# Mutating a nanobody against a Staphylococcus pettenkoferi GIY-YIG nuclease family protein

Target, a GIY-YIG nuclease family protein from Staphylococcus pettenkoferi: MLFFQKGMWHLYVLKLEYDYVYVGITSNLRKRIRNHFFGICAKITQKFMPFEVLDIIECRPIRAEAEQIEDNVTEHLFNTYGKDNVFGGKYCNTKK

Starting nanobody, numbered sequentially: EVQLVESGGGVVQPGGSLRLSCAASGSTFSSSSMAWYRQAPGKQRELVALILRTEIPYSADSVKGRFTISRVNAKDTVYLQMNSLRPEDTALYYCYMERYAGGETYDYWGQGTLVTVSS

The predicted pose of the binder on its target:
Amino acid sequence: MLFFQKGMWHLYVLKLEYDYVYVGITSNLRKRIRNHFFGICAKITQKFMPFEVLDIIECRPIRAEAEQIEDNVTEHLFNTYGKDNVFGGKYCNTKK
Amino acid sequence: EVQLVESGGGVVQPGGSLRLSCAASGSTFSSSSMAWYRQAPGKQRELVALILRTEIPYSADSVKGRFTISRVNAKDTVYLQMNSLRPEDTALYYCYMERYAGGETYDYWGQGTLVTVSS
Repeated sequence: MLFFQKGMWHLYVLKLEYDYVYVGITSNLRKRIRNHFFGICAKITQKFMPFEVLDIIECRPIRAEAEQIEDNVTEHLFNTYGKDNVFGGKYCNTKK
Repeated sequence: EVQLVESGGGVVQPGGSLRLSCAASGSTFSSSSMAWYRQAPGKQRELVALILRTEIPYSADSVKGRFTISRVNAKDTVYLQMNSLRPEDTALYYCYMERYAGGETYDYWGQGTLVTVSS
């Protein structure tokens, strides 16, 4: 049985075109960030390309806790950037 | 070389308060995200709170409303204000720092400061 890295979840925040912001979590930070910057993963970062990594932190909790942190950070960013300009967690709606 | 030095731990009665500090050496604090972890005897190390480089905070559900993380970049210091302390908060508290640069992460741990909550 292959052992996956436990406690290696990262939260990351990307600045996108048009002042949009994307919040995500991943168990493979280097690959996930690269894929966002090449436009080959999330639909929102294909539509609005990232140009800066604003924040990174390892979330040593299990994935469920990392998802909670992702949602909370996304909600906090609504106050800074406006709800319509932040994508992440349960708020990944692309109807703009 | 980055070193993290925690302070402010001690013995306190239930319902009491403590303020933990973690001072970072080096010039990378303001470009880093910070966290507090804790480990009680026989338990896994767990996240208590984090504060991003951009100053967005998060606290674990077990301490939400009681513990508040903050940072002062001019002092290269992160704080954990711990209120309404309970015996289950007894643990060794560790400062954690992570920086992202050049496509890589760099992470650092302090040696810990002991908090004991006992009646």

All structures, gains and losses described here are computational estimates, not measurements.

## Step 1: p.Tyr100Leu + p.Thr105Val

In the nanobody's CDR3, Tyr100 packs against target Leu29, Val53 and Ile56, while Thr105 only grazes the target. The pair is predicted to stabilize the complex and becomes the baseline.

Leu100 keeps the Val53 and Ile56 contacts, Val105 settles against target Ile56, and nanobody Pro57 meets target His76. Replacing threonine's hydroxyl with a methyl plausibly suits this nonpolar patch, though either mutation could be responsible.

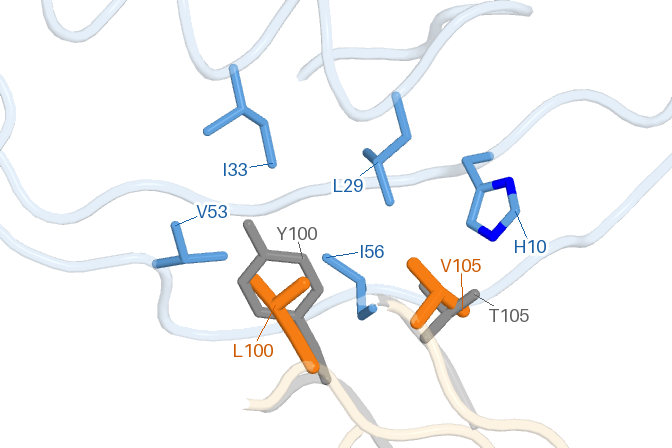
p.Tyr100Leu + p.Thr105Val near target Leu29, Val53 and Ile56, with old side chains gray, new ones orange and target residues blue. Each close-up shows one of several predicted models, with close polar atoms joined by dashes; the text goes by what most predictions agree on, which may be fewer bonds.

## Step 2: p.Ala35Pro + p.Thr54Leu + p.Asp107Thr

Ala35 in CDR1 brushes target Ile57, Thr54 in CDR2 hydrogen-bonds to target Asp55, and Asp107 in CDR3 lies near the like-charged target Glu58. The calculation strongly disfavors the combination, so the baseline stays.

Pro35 packs against Ile57 and the charge conflict at 107 disappears, but Leu54 retains only its backbone hydrogen bond, and packing by nanobody Leu52, Pro57 and Glu98 thins. Proline, lacking a backbone NH, may also disturb the fold.

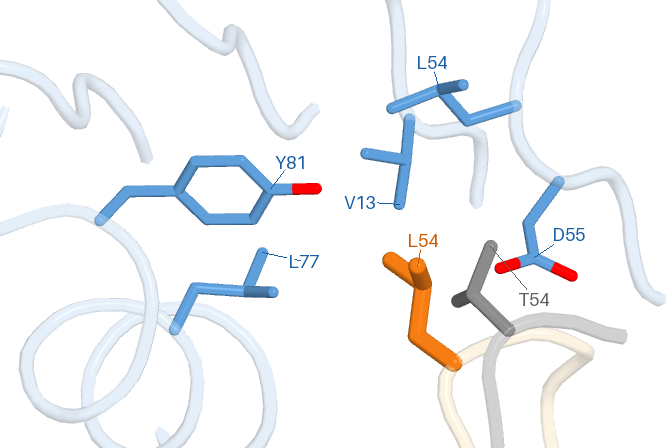
p.Thr54Leu beside target Leu54 and Asp55.

## Step 3: p.Met34Asp + p.Arg53Asp + p.Asp107Asn

Met34 in CDR1 hardly reaches target Ile57, and Asp107 neighbors target Glu58. Arg53 in CDR2 forms a salt bridge with target Glu52 and hydrogen bonds with target Leu54 and Asp55. These mutations are expected to hurt badly and are discarded.

No reliable binding arrangement emerges. Asp53 would face two acidic target residues, and Asp34 puts a charge where nanobodies usually have a buried hydrophobic side chain.

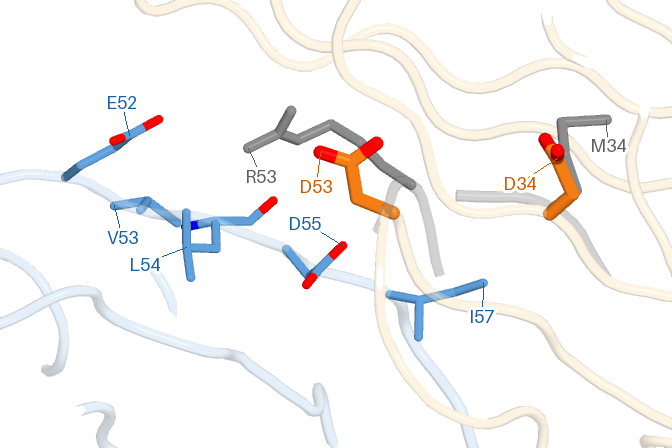
p.Arg53Asp + p.Met34Asp overlaid on the baseline pose, with target Glu52, Leu54, Asp55 and Ile57.

## Step 4: p.Tyr58Leu + p.Glu98Trp + p.Asp107Val

Tyr58 in CDR2 rests on Ile69 and Asn72 of a target helix. Glu98 in CDR3 hydrogen-bonds to target His10 and the backbone of target Glu58, whose charge both it and Asp107 share. The set is predicted to destabilize the complex severely and is dropped.

The model cannot place this variant confidently. Removing like charges may not compensate for losing Glu98's hydrogen bonds and Tyr58's broad ring.

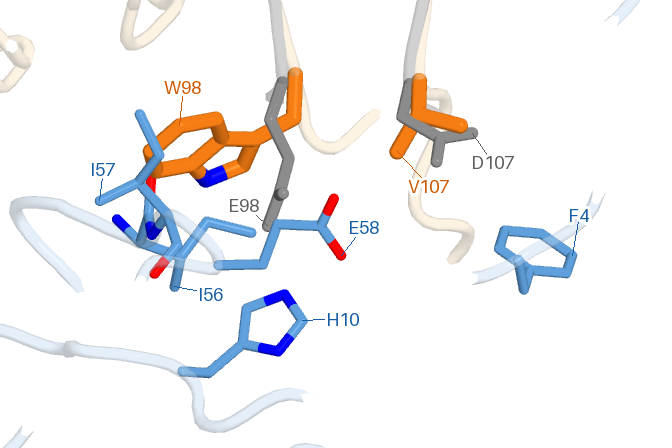
p.Glu98Trp + p.Asp107Val overlaid on the baseline pose, near target His10 and Glu58.

## Step 5: p.Arg53Val + p.Pro57Thr + p.Glu98His

Arg53 pairs with target Glu52, Pro57 in CDR2 leans on target His76, and Glu98 bonds to target His10 and Glu58. The trio is heavily disfavored by the calculation, leaving the baseline unchanged.

Its docking is uncertain. Valine cannot form a salt bridge and histidine is a poor mimic of a carboxylate, so two polar anchors are probably weakened at once.

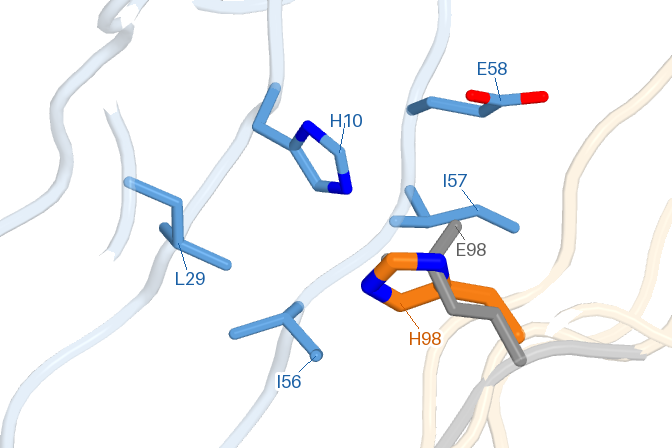
p.Glu98His overlaid on the baseline pose, beside target His10, Ile56 and Glu58.

## Step 6: p.Glu55Arg + p.Ile56Val + p.Leu100Trp

In CDR2, Glu55 has no steady partner, and the nanobody's Ile56 packs against target Val73, His76 and Leu77. Leu100 touches target Val53 and Ile56. Together the mutations are expected to help, and this variant becomes the baseline.

Trp100 keeps both contacts and extends to Leu29, Arg30 and Ile33 on a target helix. Val56 retains all three partners, while Arg55 finds none. Nanobody Ser33 gains a hydrogen bond to target Asp55, although Leu52 and Thr54 lose some contacts. The large indole ring spanning helix and strand is the likeliest source of the gain, but it is not tested alone.

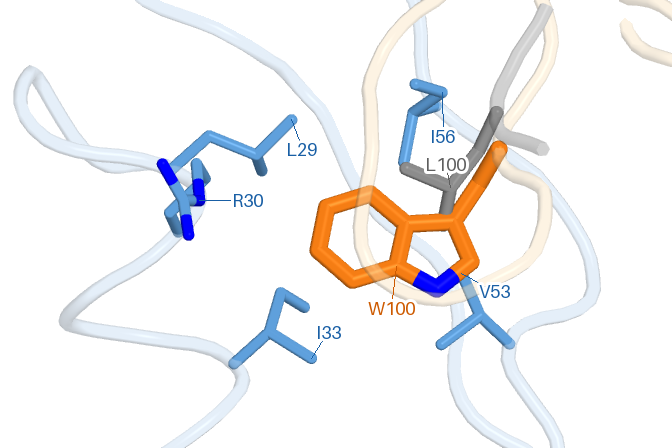
p.Leu100Trp among target Leu29, Arg30, Ile33, Val53 and Ile56.

## Step 7: p.Leu52Met + p.Glu104Asp

Leu52 in CDR2 packs against target Leu11 and Asp55, and Glu104 in CDR3 forms a salt bridge with target Arg30. A large destabilization is predicted, and neither mutation is kept.

Yet Met52 adds target Ile57 to its partners, Asp104 preserves the salt bridge, and nanobody Thr54 regains contacts with Asp55. Nanobody Asp107 again approaches target Glu58, but the contacts do not explain so large a loss.

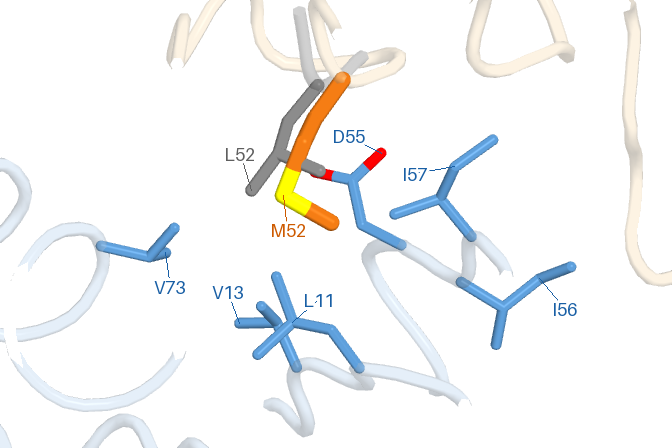
p.Leu52Met beside target Leu11, Asp55 and Ile57.

## Step 8: p.Val56Ala + p.Tyr96Asp

Val56 sits against target Val73, His76 and Leu77, while Tyr96 in CDR3 covers target Ile57 and Glu58. The calculation disfavors this pair, so the baseline holds.

Ala56 no longer reaches Val73, and Asp96 merely skims Ile57. Both shrink the packed surface, and another acid near target Glu58 may add repulsion.

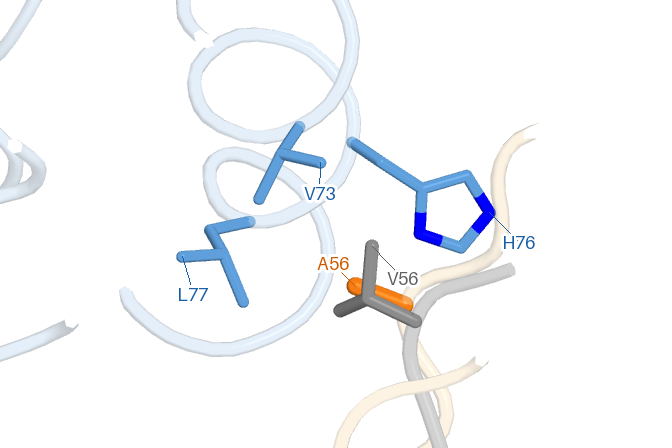
p.Val56Ala facing target Val73, His76 and Leu77.

## Step 9: p.Ser33Asn + p.Tyr58Asp

Ser33 in CDR1 hydrogen-bonds to target Asp55 and the backbone of target Ile56, and packs against target Ile57. Tyr58 lies on target Ile69 and Asn72. The change is expected to hurt greatly and is set aside.

No trustworthy pose results. Asparagine may be too large for serine's place against the strand, and aspartate offers Ile69 little nonpolar surface.

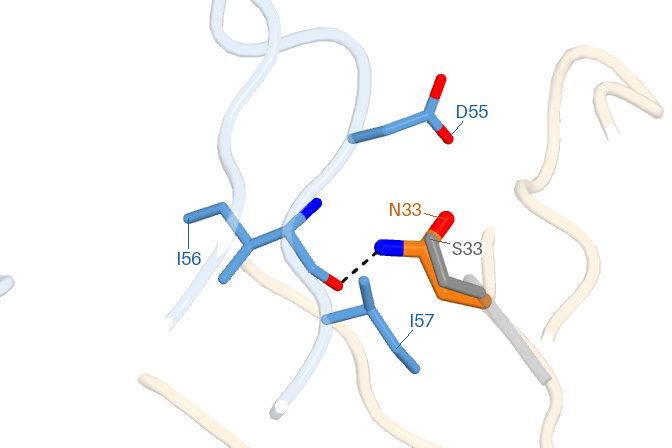
p.Ser33Asn beside target Asp55, Ile56 and Ile57.

## Step 10: p.Ser33Asn + p.Leu50Ile + p.Arg99Leu

Ser33 and CDR2's Leu50 both contact target Ile57, while Arg99 in CDR3 only brushes target Ile56. This variant is predicted to destabilize the complex sharply and is not adopted.

Again the pose is unresolved. Asn33 is the common suspect, though isoleucine's different branching at 50 or the lost charge at 99 could contribute.

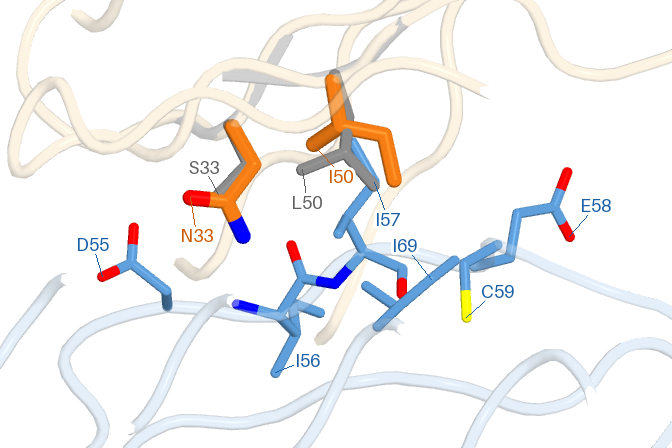
p.Ser33Asn + p.Leu50Ile overlaid on the baseline pose, near target Asp55, Ile57 and Ile69.

## Step 11: p.Pro57Thr + p.Glu98Asn

Pro57 touches target His76, and Glu98 bonds to target His10 and Glu58 while packing against target Ile56 and Ile57. The calculation weighs heavily against the pair, and the baseline remains.

The nanobody finds no convincing position. Shorter, neutral asparagine may miss glutamate's partners, and threonine may loosen a loop that proline stiffens. Step 5 also changes both sites, so their effects remain entangled.

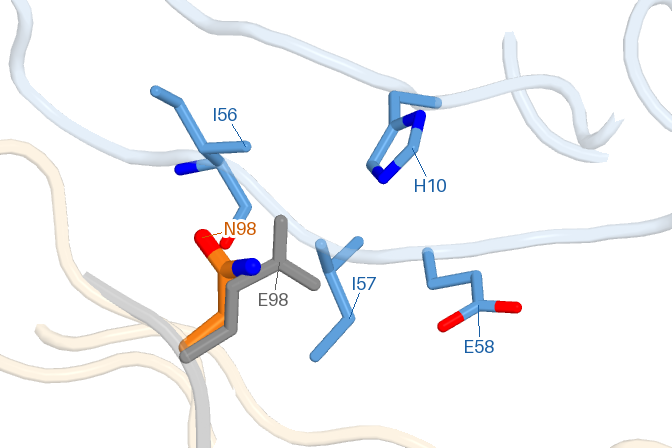
p.Glu98Asn near target His10, Ile56, Ile57 and Glu58.

## Step 12: p.Ser33Trp + p.Pro57Ser + p.Trp100Phe

Ser33 bonds to the target strand at Asp55 and Ile56, Pro57 meets target His76, and Trp100 spans the patch around target Leu29 and Val53. A severe loss of stability is predicted, so all three are rejected.

The complex cannot be modelled with confidence. Since tyrosine and leucine both allow a pose at 100, bulky Trp33 or the loss of Pro57 seems a likelier cause than Phe100.

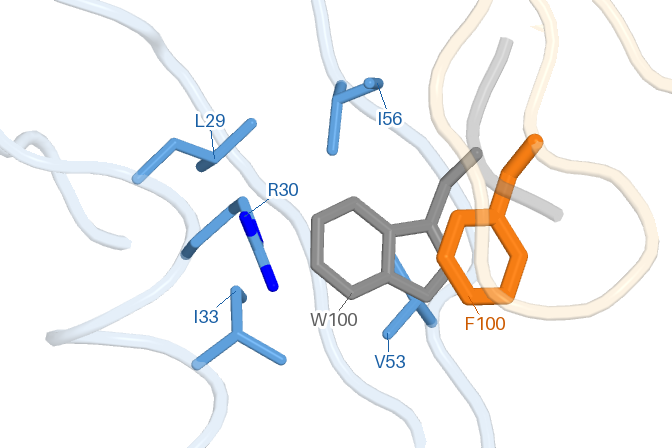
p.Trp100Phe overlaid on the baseline pose, among target Leu29, Arg30, Ile33, Val53 and Ile56.

## Step 13: p.Arg53Tyr + p.Tyr58His

Arg53 engages target Glu52, Leu54 and Asp55, and Tyr58 packs against target Ile69 and Asn72. These mutations are expected to hurt considerably and go no further.

His58 keeps both partners and adds a hydrogen bond to Asn72. Tyr53 still packs against the strand but loses the salt bridge and the bond to Leu54's backbone, while nanobody Trp100 slips off target Arg30. Arginine's lost polar contacts plausibly outweigh the new bond.

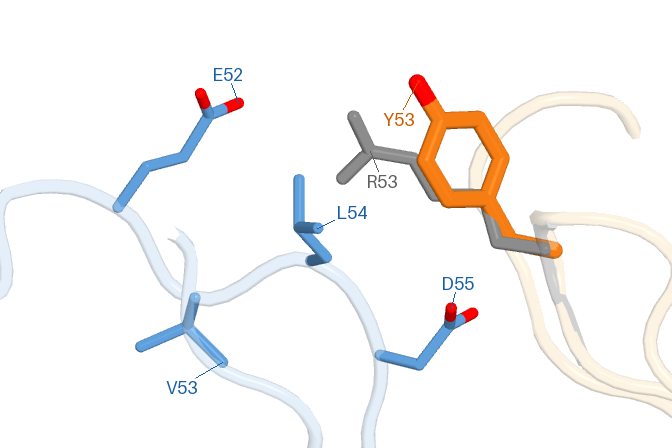
p.Arg53Tyr beside target Glu52, Leu54 and Asp55.

## Step 14: p.Leu52Phe + p.Tyr58Gln + p.Tyr96Phe

Leu52 contacts target Leu11 and Asp55, Tyr58 the helix at target Ile69, and Tyr96 target Ile57 and Glu58. The combination is strongly disfavored by the calculation, and the baseline stands.

Without a dependable pose, the cause is unclear. Phenylalanine may crowd position 52, and glutamine removes the ring at 58, whereas Phe96 sacrifices only a hydroxyl.

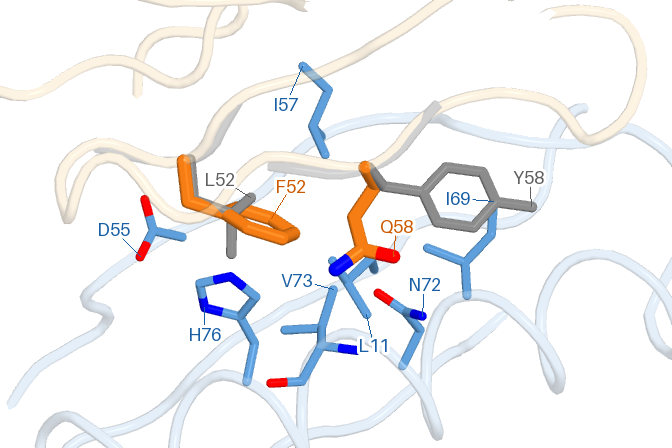
p.Leu52Phe + p.Tyr58Gln overlaid on the baseline pose, near target Leu11, Asp55, Ile69 and Asn72.

## Step 15: p.Ser33Met + p.Val56Phe + p.Glu104Asp

Ser33 bonds to target Asp55 and Ile56, Val56 nestles by target Val73, His76 and Leu77, and Glu104 pairs with target Arg30. The set is predicted to destabilize the complex greatly and is abandoned.

Its placement is unreliable. Methionine lacks serine's hydroxyl, phenylalanine may overfill the helix contact, and Asp104 recurs from the disfavored step 7.

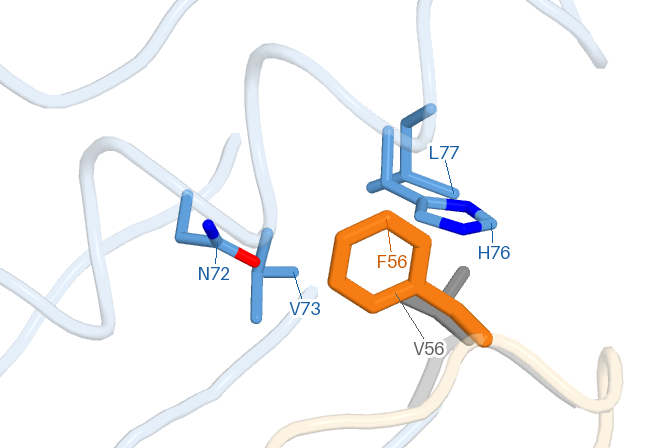
p.Val56Phe overlaid on the baseline pose, facing target Val73, His76 and Leu77.

## Step 16: p.Ser33Val + p.Pro57Leu + p.Tyr58Pro

Ser33 holds the target strand around Asp55, while Pro57 and Tyr58 lie along the helix bearing target Ile69, Asn72 and His76. The mutations are expected to do major harm, so the baseline is retained.

No clear binding mode appears. Valine cannot make serine's side-chain hydrogen bonds, and shifting the proline by one position probably reshapes CDR2.

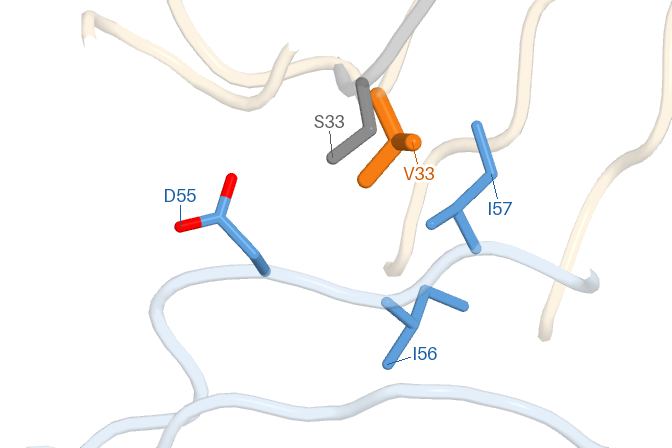
p.Ser33Val overlaid on the baseline pose, beside target Asp55, Ile56 and Ile57.

## Step 17: p.Ser33Asn + p.Val56Ala

Ser33 contacts target Asp55, Ile56 and Ile57, and Val56 contacts target Val73, His76 and Leu77. The calculation disfavors this pair by a wide margin, and it is not carried forward.

The model settles on no firm pose. Ala56 still allows one in step 8, which points toward Asn33: even a modestly larger polar residue may not fit.

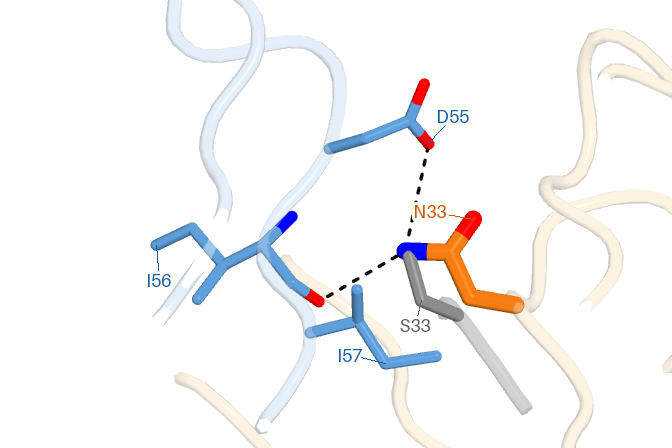
p.Ser33Asn next to target Asp55, Ile56 and Ile57.

## Step 18: p.Ser33Tyr + p.Arg53Gly

Ser33 and Arg53 both hydrogen-bond to the target strand running from Glu52 to Ile57. Replacing them is predicted to destabilize the complex severely, and the baseline is kept.

The docking is again indeterminate. Tyrosine probably crowds the strand, while glycine removes the side chain that reaches Glu52.

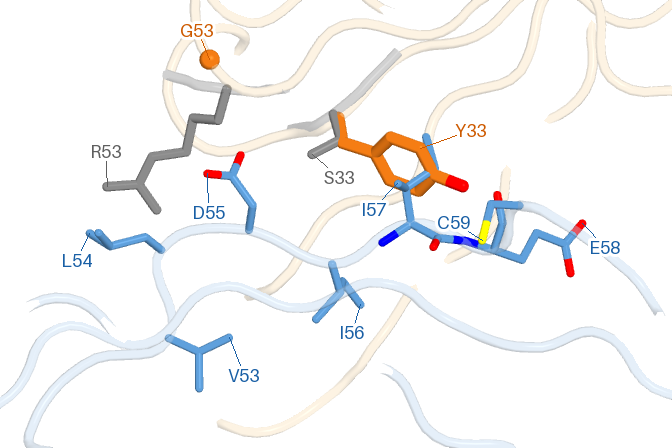
p.Arg53Gly + p.Ser33Tyr overlaid on the baseline pose, along target Leu54, Asp55, Ile56 and Ile57.

## The resulting design

The best design comes from step 6 and differs from the start by p.Glu55Arg + p.Ile56Val + p.Tyr100Trp + p.Thr105Val. The calculation favors it greatly over the starting nanobody, with moderate confidence in the interface.

Final sequence: EVQLVESGGGVVQPGGSLRLSCAASGSTFSSSSMAWYRQAPGKQRELVALILRTRVPYSADSVKGRFTISRVNAKDTVYLQMNSLRPEDTALYYCYMERWAGGEVYDYWGQGTLVTVSS

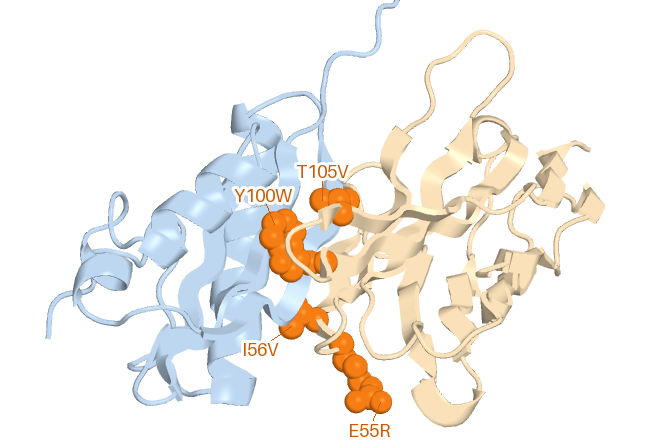
The whole final complex, with the target pale blue, the nanobody pale orange and side chains that differ from the start as orange spheres.

## What this target wants from a binder

The predictions favor polar anchors along the target strand from Glu52 to Glu58. On the nanobody, these are a small hydroxyl at 33, arginine at 53 for target Glu52, and glutamate at 98 for target His10 and the Glu58 backbone, despite the nearby like charge. Glu104 adds a salt bridge to target Arg30.

Around these anchors, they favor fitted nonpolar surfaces. Nanobody Trp100 and Val105 cover the patch around target Leu29, Ile33, Val53 and Ile56, while Leu50, Leu52 and Tyr96 pack against the strands. A medium aliphatic residue at 56, Pro57 and Tyr58 line the target helix from Ile69 to Leu77.

The calculations argue against enlarging Ser33, replacing Arg53 or Glu98, and removing the rings at 57 and 58. Added contacts or relieved charge conflicts do not guarantee a predicted gain. Because every step combines mutations, each preference for a single position remains an inference.